A phenylalanine near the start of the target chain offers a greasy, aromatic face that a small binder can cover with a helix. Around it, the surface changes character: arginines and a lysine supply positive charge, and an exposed strand edge offers backbone hydrogen bonds. The target is the ketopantoate reductase N-terminal domain-containing protein from Tersicoccus phoenicis, and the binder is a 67-residue minibinder. Everything said here about structure or binding comes from a structure prediction model, not from a laboratory test.

Target sequence: MPEGMTFKKRKIAVLGAGVIGQVYAARLHEAGADVTLLARGKRLAELQAHGVRYRCEYPGLEERIVPVPVADIAEPFEVDVVLVAVRSQDLRVALEAVARMGKPIVVTLMHLGGQRAELERTVDP

Starting binder sequence: PRLRYRYYYLSLNPSSFFPLFVRIPVIVSEDNDESDDEIAELVRELFEVLFEPPPEGRFEVDDDDDD

Predicted starting complex, target first:
Amino acid sequence: MPEGMTFKKRKIAVLGAGVIGQVYAARLHEAGADVTLLARGKRLAELQAHGVRYRCEYPGLEERIVPVPVADIAEPFEVDVVLVAVRSQDLRVALEAVARMGKPIVVTLMHLGGQRAELERTVDP
Amino acid sequence: PRLRYRYYYLSLNPSSFFPLFVRIPVIVSEDNDESDDEIAELVRELFEVLFEPPPEGRFEVDDDDDD
Repeated sequence: MPEGMTFKKRKIAVLGAGVIGQVYAARLHEAGADVTLLARGKRLAELQAHGVRYRCEYPGLEERIVPVPVADIAEPFEVDVVLVAVRSQDLRVALEAVARMGKPIVVTLMHLGGQRAELERTVDP
Repeated sequence: PRLRYRYYYLSLNPSSFFPLFVRIPVIVSEDNDESDDEIAELVRELFEVLFEPPPEGRFEVDDDDDD
């Protein structure tokens, strides 16, 4: 049992399949987490078809495909932890999706700032 | 409402004369049995994985409900 890595004991969702969310999901997946990236629409279809394309920014490093599990944001998806990585304009819609996840620990990783009031209104329906 | 709000402070530049702390809102149902220490450790470990390079000067997370 990894004693210093508590996230490996948990089912994790990354909510928000833009560039930042894909990077986070890829890093968690490669670290051994039970992580699923939640997406919708065309982005969902692309990720299902091709996986997460992860490119290191240093020259000479190869782009690689990280086979992160992907699921439809519109479907119920119970998890222990959700990482919210959407843009601020998408926050309300994203938190409505969280309401379909049971009662996860919600960690907000978007450009941390003044979104606390919106989180409080949405997460507690 | 039955939510706990926690704010975890992670240093992104601990050696600076003006250290910057990222305050991470974490929302937990009150019927969740996770202790504040367990949640703090989870958040710290997530940040260690998510950032390249990992943040330095890991701090014990402040679990103030009202912050």

That phenylalanine is the target's Phe7. In the starting model, the binder's helix covers it with Leu42, Glu45, Leu46 and Val49, while Leu50 reaches the target's Tyr24 and Leu28. A binder strand, residues 25 to 29, runs along the target's 105–108 strand. Acidic loop residues face basic ones: Asp31 pairs with Lys103, and Glu34 with Arg10. This design is the first parent sequence.

For the Glu41→Ala variant, which way does binding to the target change? Prediction: no directional change, so the parent sequence stays. Glu41 sits on the helix, only grazing the target's Gly4 and Thr6, and Ala41 reaches neither. Little is lost, probably because the glutamate had little contact to give up.

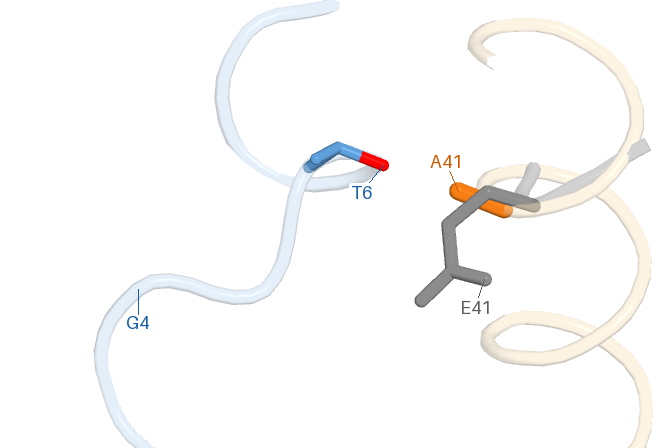
Glu41→Ala beside the target's Gly4 and Thr6, with the old side chain in gray, the new one in orange and the target's residues in blue. In every panel, a dashed line is a polar contact in that particular model; only those that persist from model to model count as bonds in the text.

Does combining Ile24→Val on the strand with Glu38→Phe on the helix leave the binder's affinity intact? Prediction: no, affinity drops, and the parent sequence stays. Ile24 lightly touches the target's Val107, Thr108 and Leu109, while Glu38 has no steady partner. The variant yields no confidently placed complex, so the contacts cannot say which substitution is at fault.

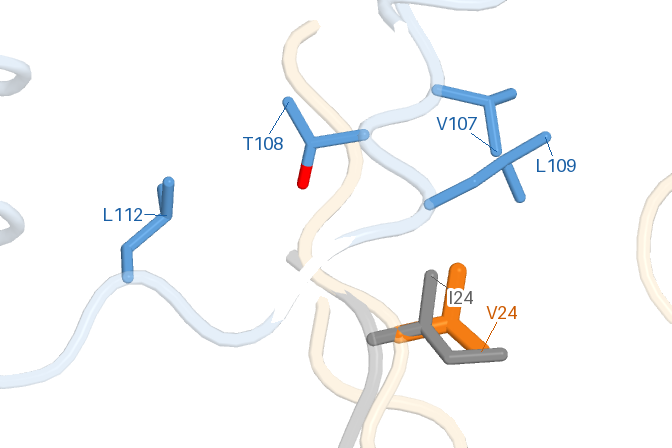
Ile24→Val near the target's Val107, Thr108, Leu109 and Leu112.

How does the Leu3→Ser substitution alter the interaction between binder and target? Prediction: it leaves the interaction essentially unaltered, and the parent sequence is kept. Leu3, on the first strand, rests against the target's Val123 and Asp124; Ser3 has no steady contact. The pose shifts, costing Tyr7 its hydrogen bond to the target's Arg116 but bringing Phe47 onto Leu112. Gains elsewhere may offset the losses.

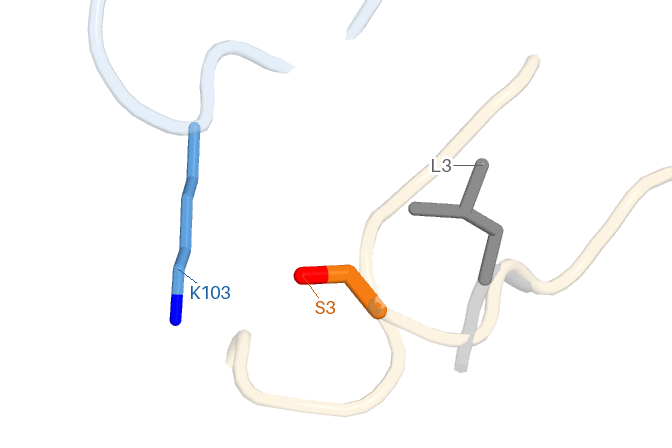
Leu3→Ser, with the old binder laid onto the new pose and the target's Lys103 shown.

If Leu3→Asp were made instead, would binding to the target suffer? Prediction: no, it would hold about steady, with the parent sequence unchanged. Asp3 also loses Val123 and Asp124, and the pose again shifts away from Arg116. Since a small polar residue and a charged one give the same result, this edge position appears to matter little.

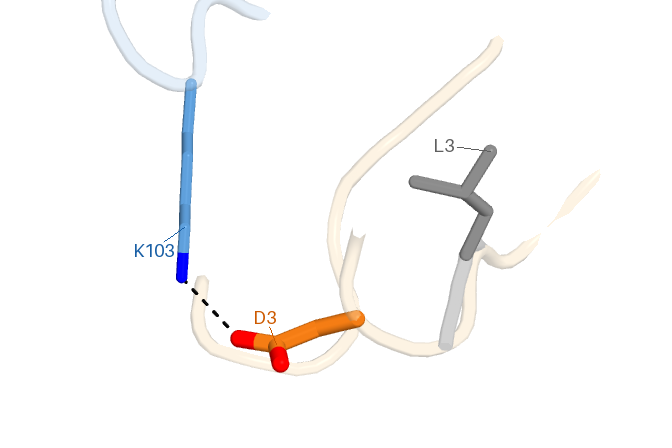
Leu3→Asp, with the old binder laid onto the new pose and the target's Lys103 shown.

Is the Ile39→Met variant likely to gain or lose affinity for the target? Prediction: likely to lose affinity, so the parent sequence remains. Ile39 lies on the helix and makes only slight contact with the target's Ile105. With Met39 the model finds no confident placement. Both side chains are nonpolar, and the light original contact does not explain the loss.

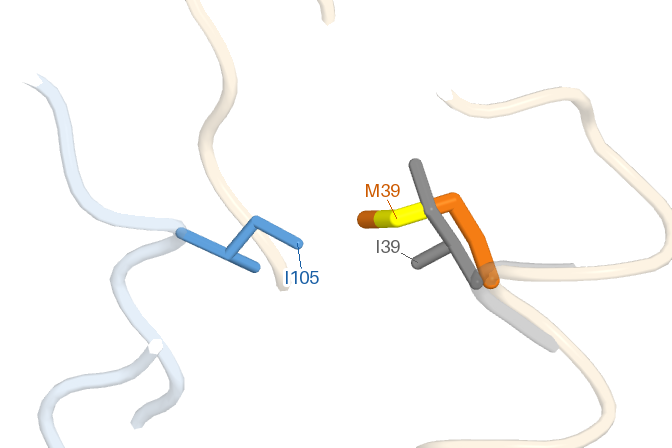
Ile39→Met near the target's Ile105.

Were the binder to carry Asn32→Arg, would it hold the target more firmly? Prediction: yes, more firmly, and this variant becomes the parent sequence. Asn32 is a loop residue that only grazes the target's Lys103 and Ile105. Arg32 forms a salt bridge with Asp80, hydrogen-bonds to the backbone of Lys103 and lies against Ile105. Those contacts plausibly outweigh its closeness to the like-charged Arg10, though the pose also shifts.

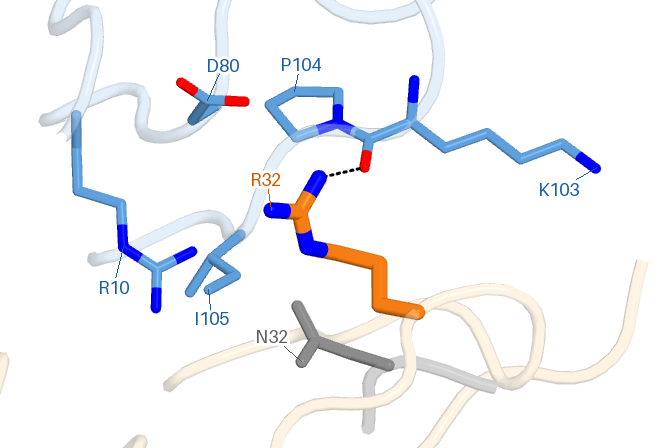
Asn32→Arg among the target's Arg10, Asp80, Lys103, Pro104 and Ile105.

For the variant pairing Leu46→Val with Glu52→Gln, what is the direction of any change in binding? Prediction: no clear change, and the Arg32 parent sequence stays. On the helix, Val46 still covers the target's Phe7 and also meets Leu83. In the loop after it, Glu52 barely touches Arg27, whereas Gln52 makes a backbone hydrogen bond to it. The pair appears tolerated, but the separate effects are unknown.

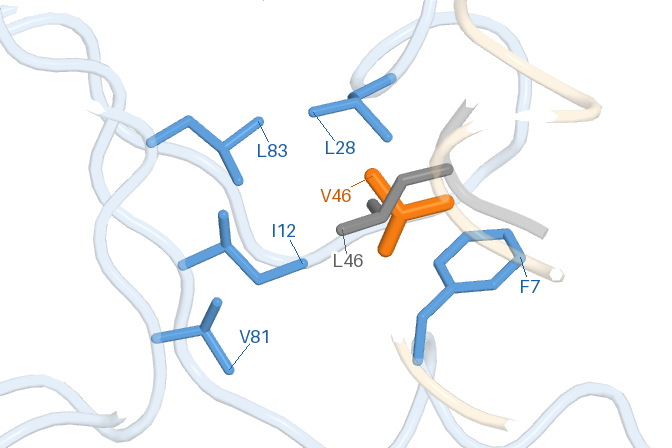
Leu46→Val beside the target's Phe7, Ile12, Leu28, Val81 and Leu83.

Does Leu50→Phe leave the binder's affinity intact? Prediction: yes, about intact, with no change of parent sequence. Near the helix's end, Leu50 packs against the target's Tyr24 and Leu28 and makes a backbone hydrogen bond to Arg27. Phe50 keeps Tyr24 and that hydrogen bond but gives up Leu28. One nonpolar side chain seems able to stand in for another here.

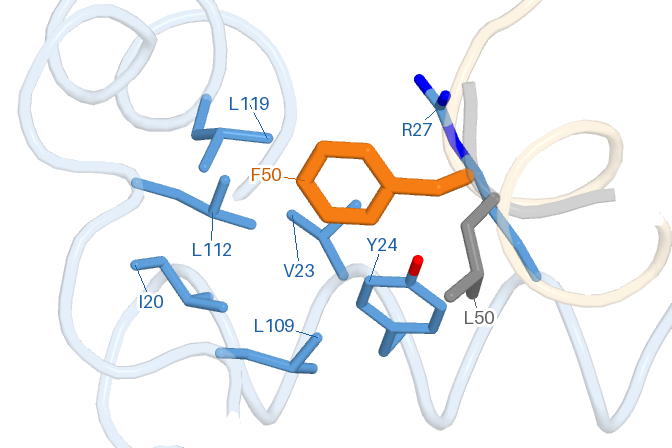
Leu50→Phe near the target's Ile20, Val23, Tyr24, Arg27, Leu109, Leu112 and Leu119.

How does Leu46→Trp alter the interaction between binder and target? Prediction: the interaction is diminished, and the parent sequence stays. Trp46 trades the target's Phe7 for Leu28, Leu83, Val107 and Leu109. The pose moves, and Asp31 no longer lies against Lys103. Tryptophan's bulk is probably too much for this spot, despite the longer list of contacts.

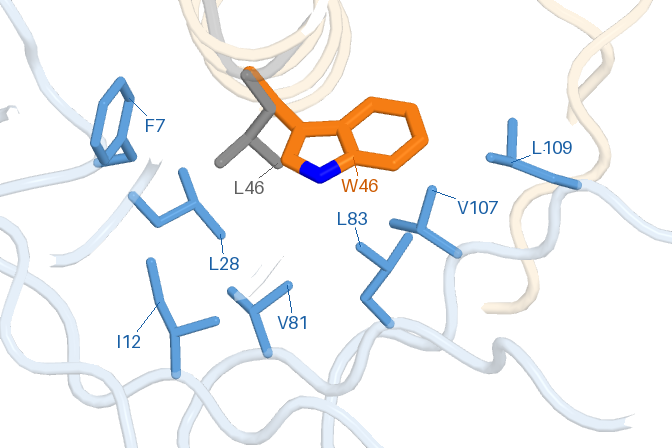
Leu46→Trp among the target's Phe7, Ile12, Leu28, Val81, Leu83, Val107 and Leu109.

If Val26→Tyr were made, would binding to the target suffer? Prediction: yes, it would suffer, so the parent sequence is retained. Val26 sits on the binder's central strand, against the target's Val107. Tyr26 keeps that neighbor, and the helix even gains contacts with Ile105 and Arg10. The contacts therefore do not account for the loss; tyrosine's added size is one possible cause.

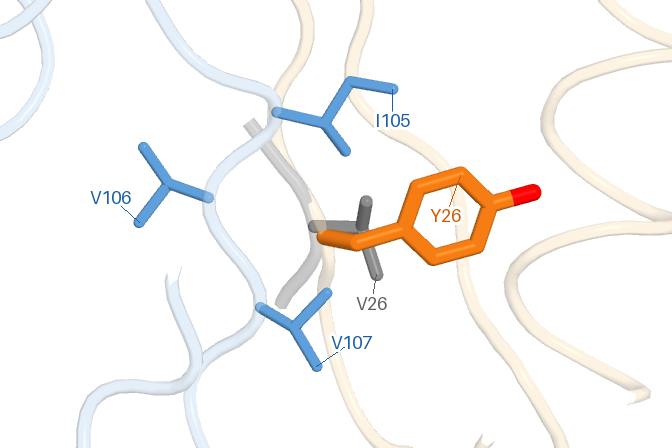
Val26→Tyr near the target's Ile105, Val106 and Val107.

Is a variant with both Glu34→Gln and Leu50→Tyr likely to gain or lose affinity? Prediction: likely to lose a great deal, and the parent sequence stays. Glu34, in a loop, forms a salt bridge with the target's Arg10, which uncharged glutamine cannot do. Leu50 fills the nonpolar area by Tyr24 and Leu28, where tyrosine brings a polar hydroxyl. No confident complex emerges, so neither substitution can be singled out.

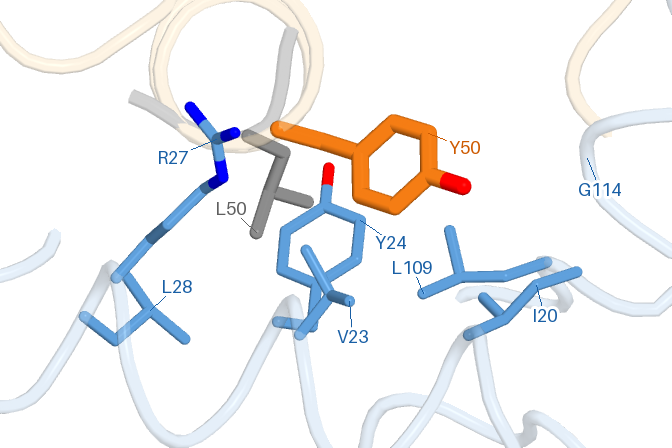
Leu50→Tyr near the target's Ile20, Val23, Tyr24, Arg27, Leu28, Leu109 and Gly114.

With Glu52→Pro in place, would the binder hold onto the target more firmly? Prediction: yes, more firmly, and the variant becomes the parent sequence, now with Arg32 and Pro52. Glu52 barely touches the target's Arg27 from its loop. Pro52 lies against Arg27 and makes a backbone hydrogen bond to Arg116. This fuller contact is a likely source of the gain.

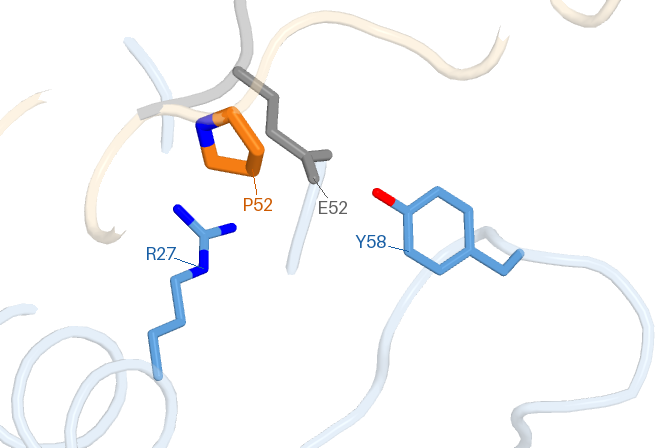
Glu52→Pro beside the target's Arg27 and Tyr58.

For the Asp31→Trp variant, in which direction does binding change? Prediction: sharply downward, leaving the parent sequence in place. From its loop, Asp31 forms a salt bridge with the target's Lys103. Trp31 still lies against the lysine but has no negative charge to pair with it, which probably explains much of the loss.

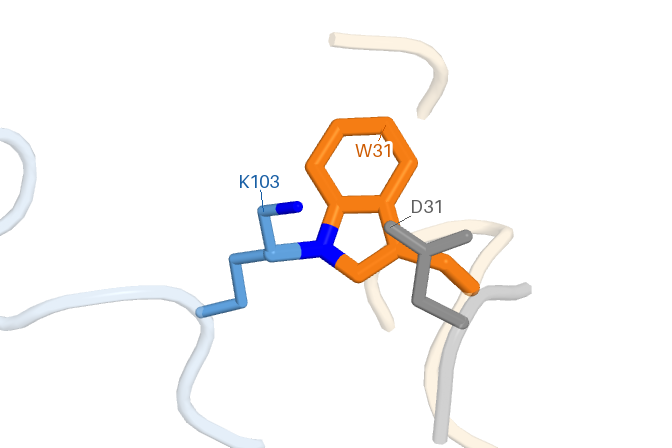
Asp31→Trp beside the target's Lys103.

Does joining Ser29→Asn on the strand with Glu41→Arg on the helix leave affinity intact? Prediction: no, affinity increases, and both substitutions enter the parent sequence. Asn29 keeps Ser29's contact with the target's Lys103. Arg41 replaces a grazing contact with a hydrogen bond to the backbone of Glu3 and packing on Thr6. Arg41's new contacts are the more visible change, but the pair is not tested apart.

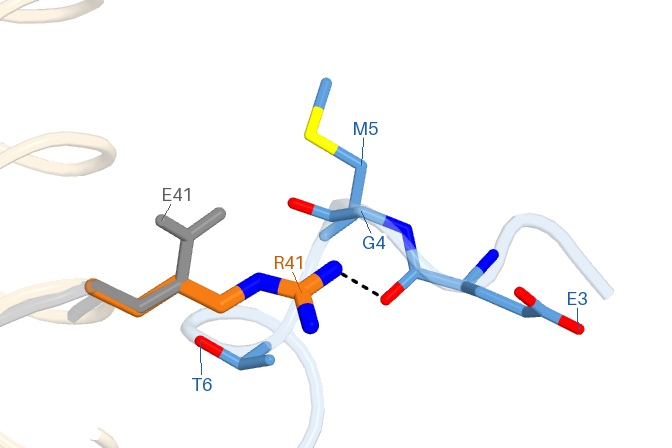
Glu41→Arg among the target's Glu3, Gly4, Met5 and Thr6.

How does Pro25→Leu alter the interaction between binder and target? Prediction: it is diminished, and the parent sequence stays. Pro25, on the strand, both hydrogen-bonds through its backbone to the target's Thr108 and packs against it. Leu25 keeps the backbone bonding but loses the packing, and the pose shifts. That lost contact may contribute, although Arg23 gains a backbone hydrogen bond to Met110.

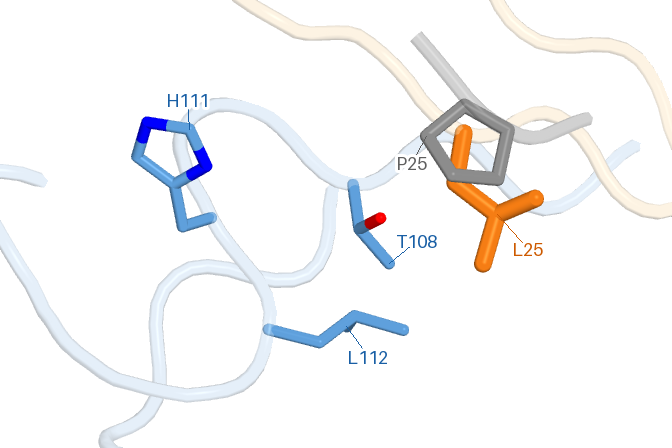
Pro25→Leu near the target's Thr108, His111 and Leu112.

If Asn29→Gln and Pro54→Gln were made together, would binding suffer? Prediction: yes, it would suffer, and the parent sequence is kept. Gln29 still touches the target's Lys103, but Gln54 loses the loop proline's slight contact with Arg116. The pose shifts, and neighboring Pro55 comes away from Tyr58. That loss may matter, but the two substitutions cannot be separated.

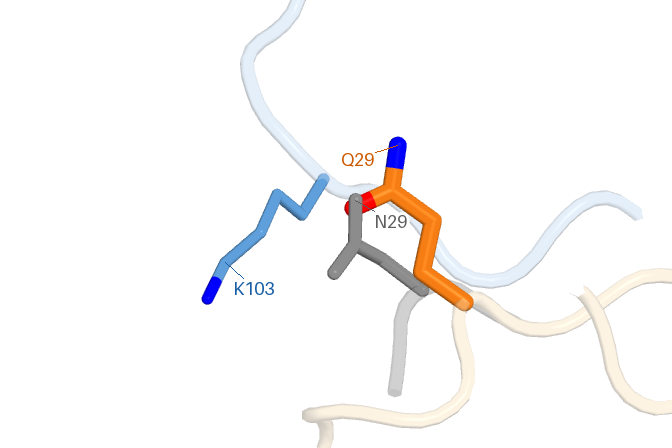
Asn29→Gln beside the target's Lys103.

The best design overall is therefore the parent sequence carrying Ser29→Asn, Asn32→Arg, Glu41→Arg and Glu52→Pro. It is predicted to bind far better than the starting design, with a confidently modelled interface.

Final binder sequence: PRLRYRYYYLSLNPSSFFPLFVRIPVIVNEDRDESDDEIARLVRELFEVLFPPPPEGRFEVDDDDDD

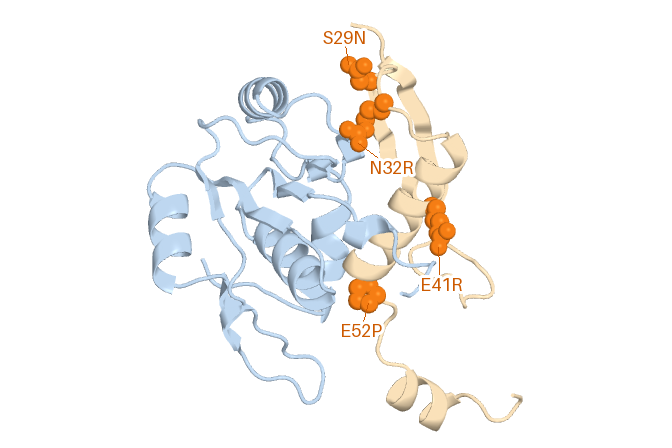
The whole final complex, with the target in pale blue, the binder in pale orange and the side chains that differ from the start as orange spheres.

What does this target want from a binder? The predictions favor a helix with a nonpolar face, where Leu42, Leu46 and Val49 cover the target's Phe7 and Leu50 meets Tyr24 and Leu28. Position 46 favors a modest aliphatic side chain: valine is tolerated alongside Glu52→Gln, while tryptophan is disfavored. Position 50 accepts leucine or phenylalanine; tyrosine is doubtful, having been tried only with the loss of Glu34's charge. Glu45 adds hydrogen bonds to the Thr6 and Phe7 backbone.

Along the strand, the predictions favor keeping Pro25 and Val26 beside Thr108 and Val107. In the loops, charge should match its partner: Asp31 for Lys103, Glu34 for Arg10, and Arg32 for Asp80. Pro52 suits the stretch by Arg27 and Arg116, and Arg41 looks useful near Glu3, with the caution that it arrived together with Asn29. Position 3 seems free to vary.

The things to avoid are a bulky aromatic at 26, 31 or 46, and the loss of acidic charge facing Lys103. Changing Ile39 to methionine is also disfavored, for reasons the contacts leave open.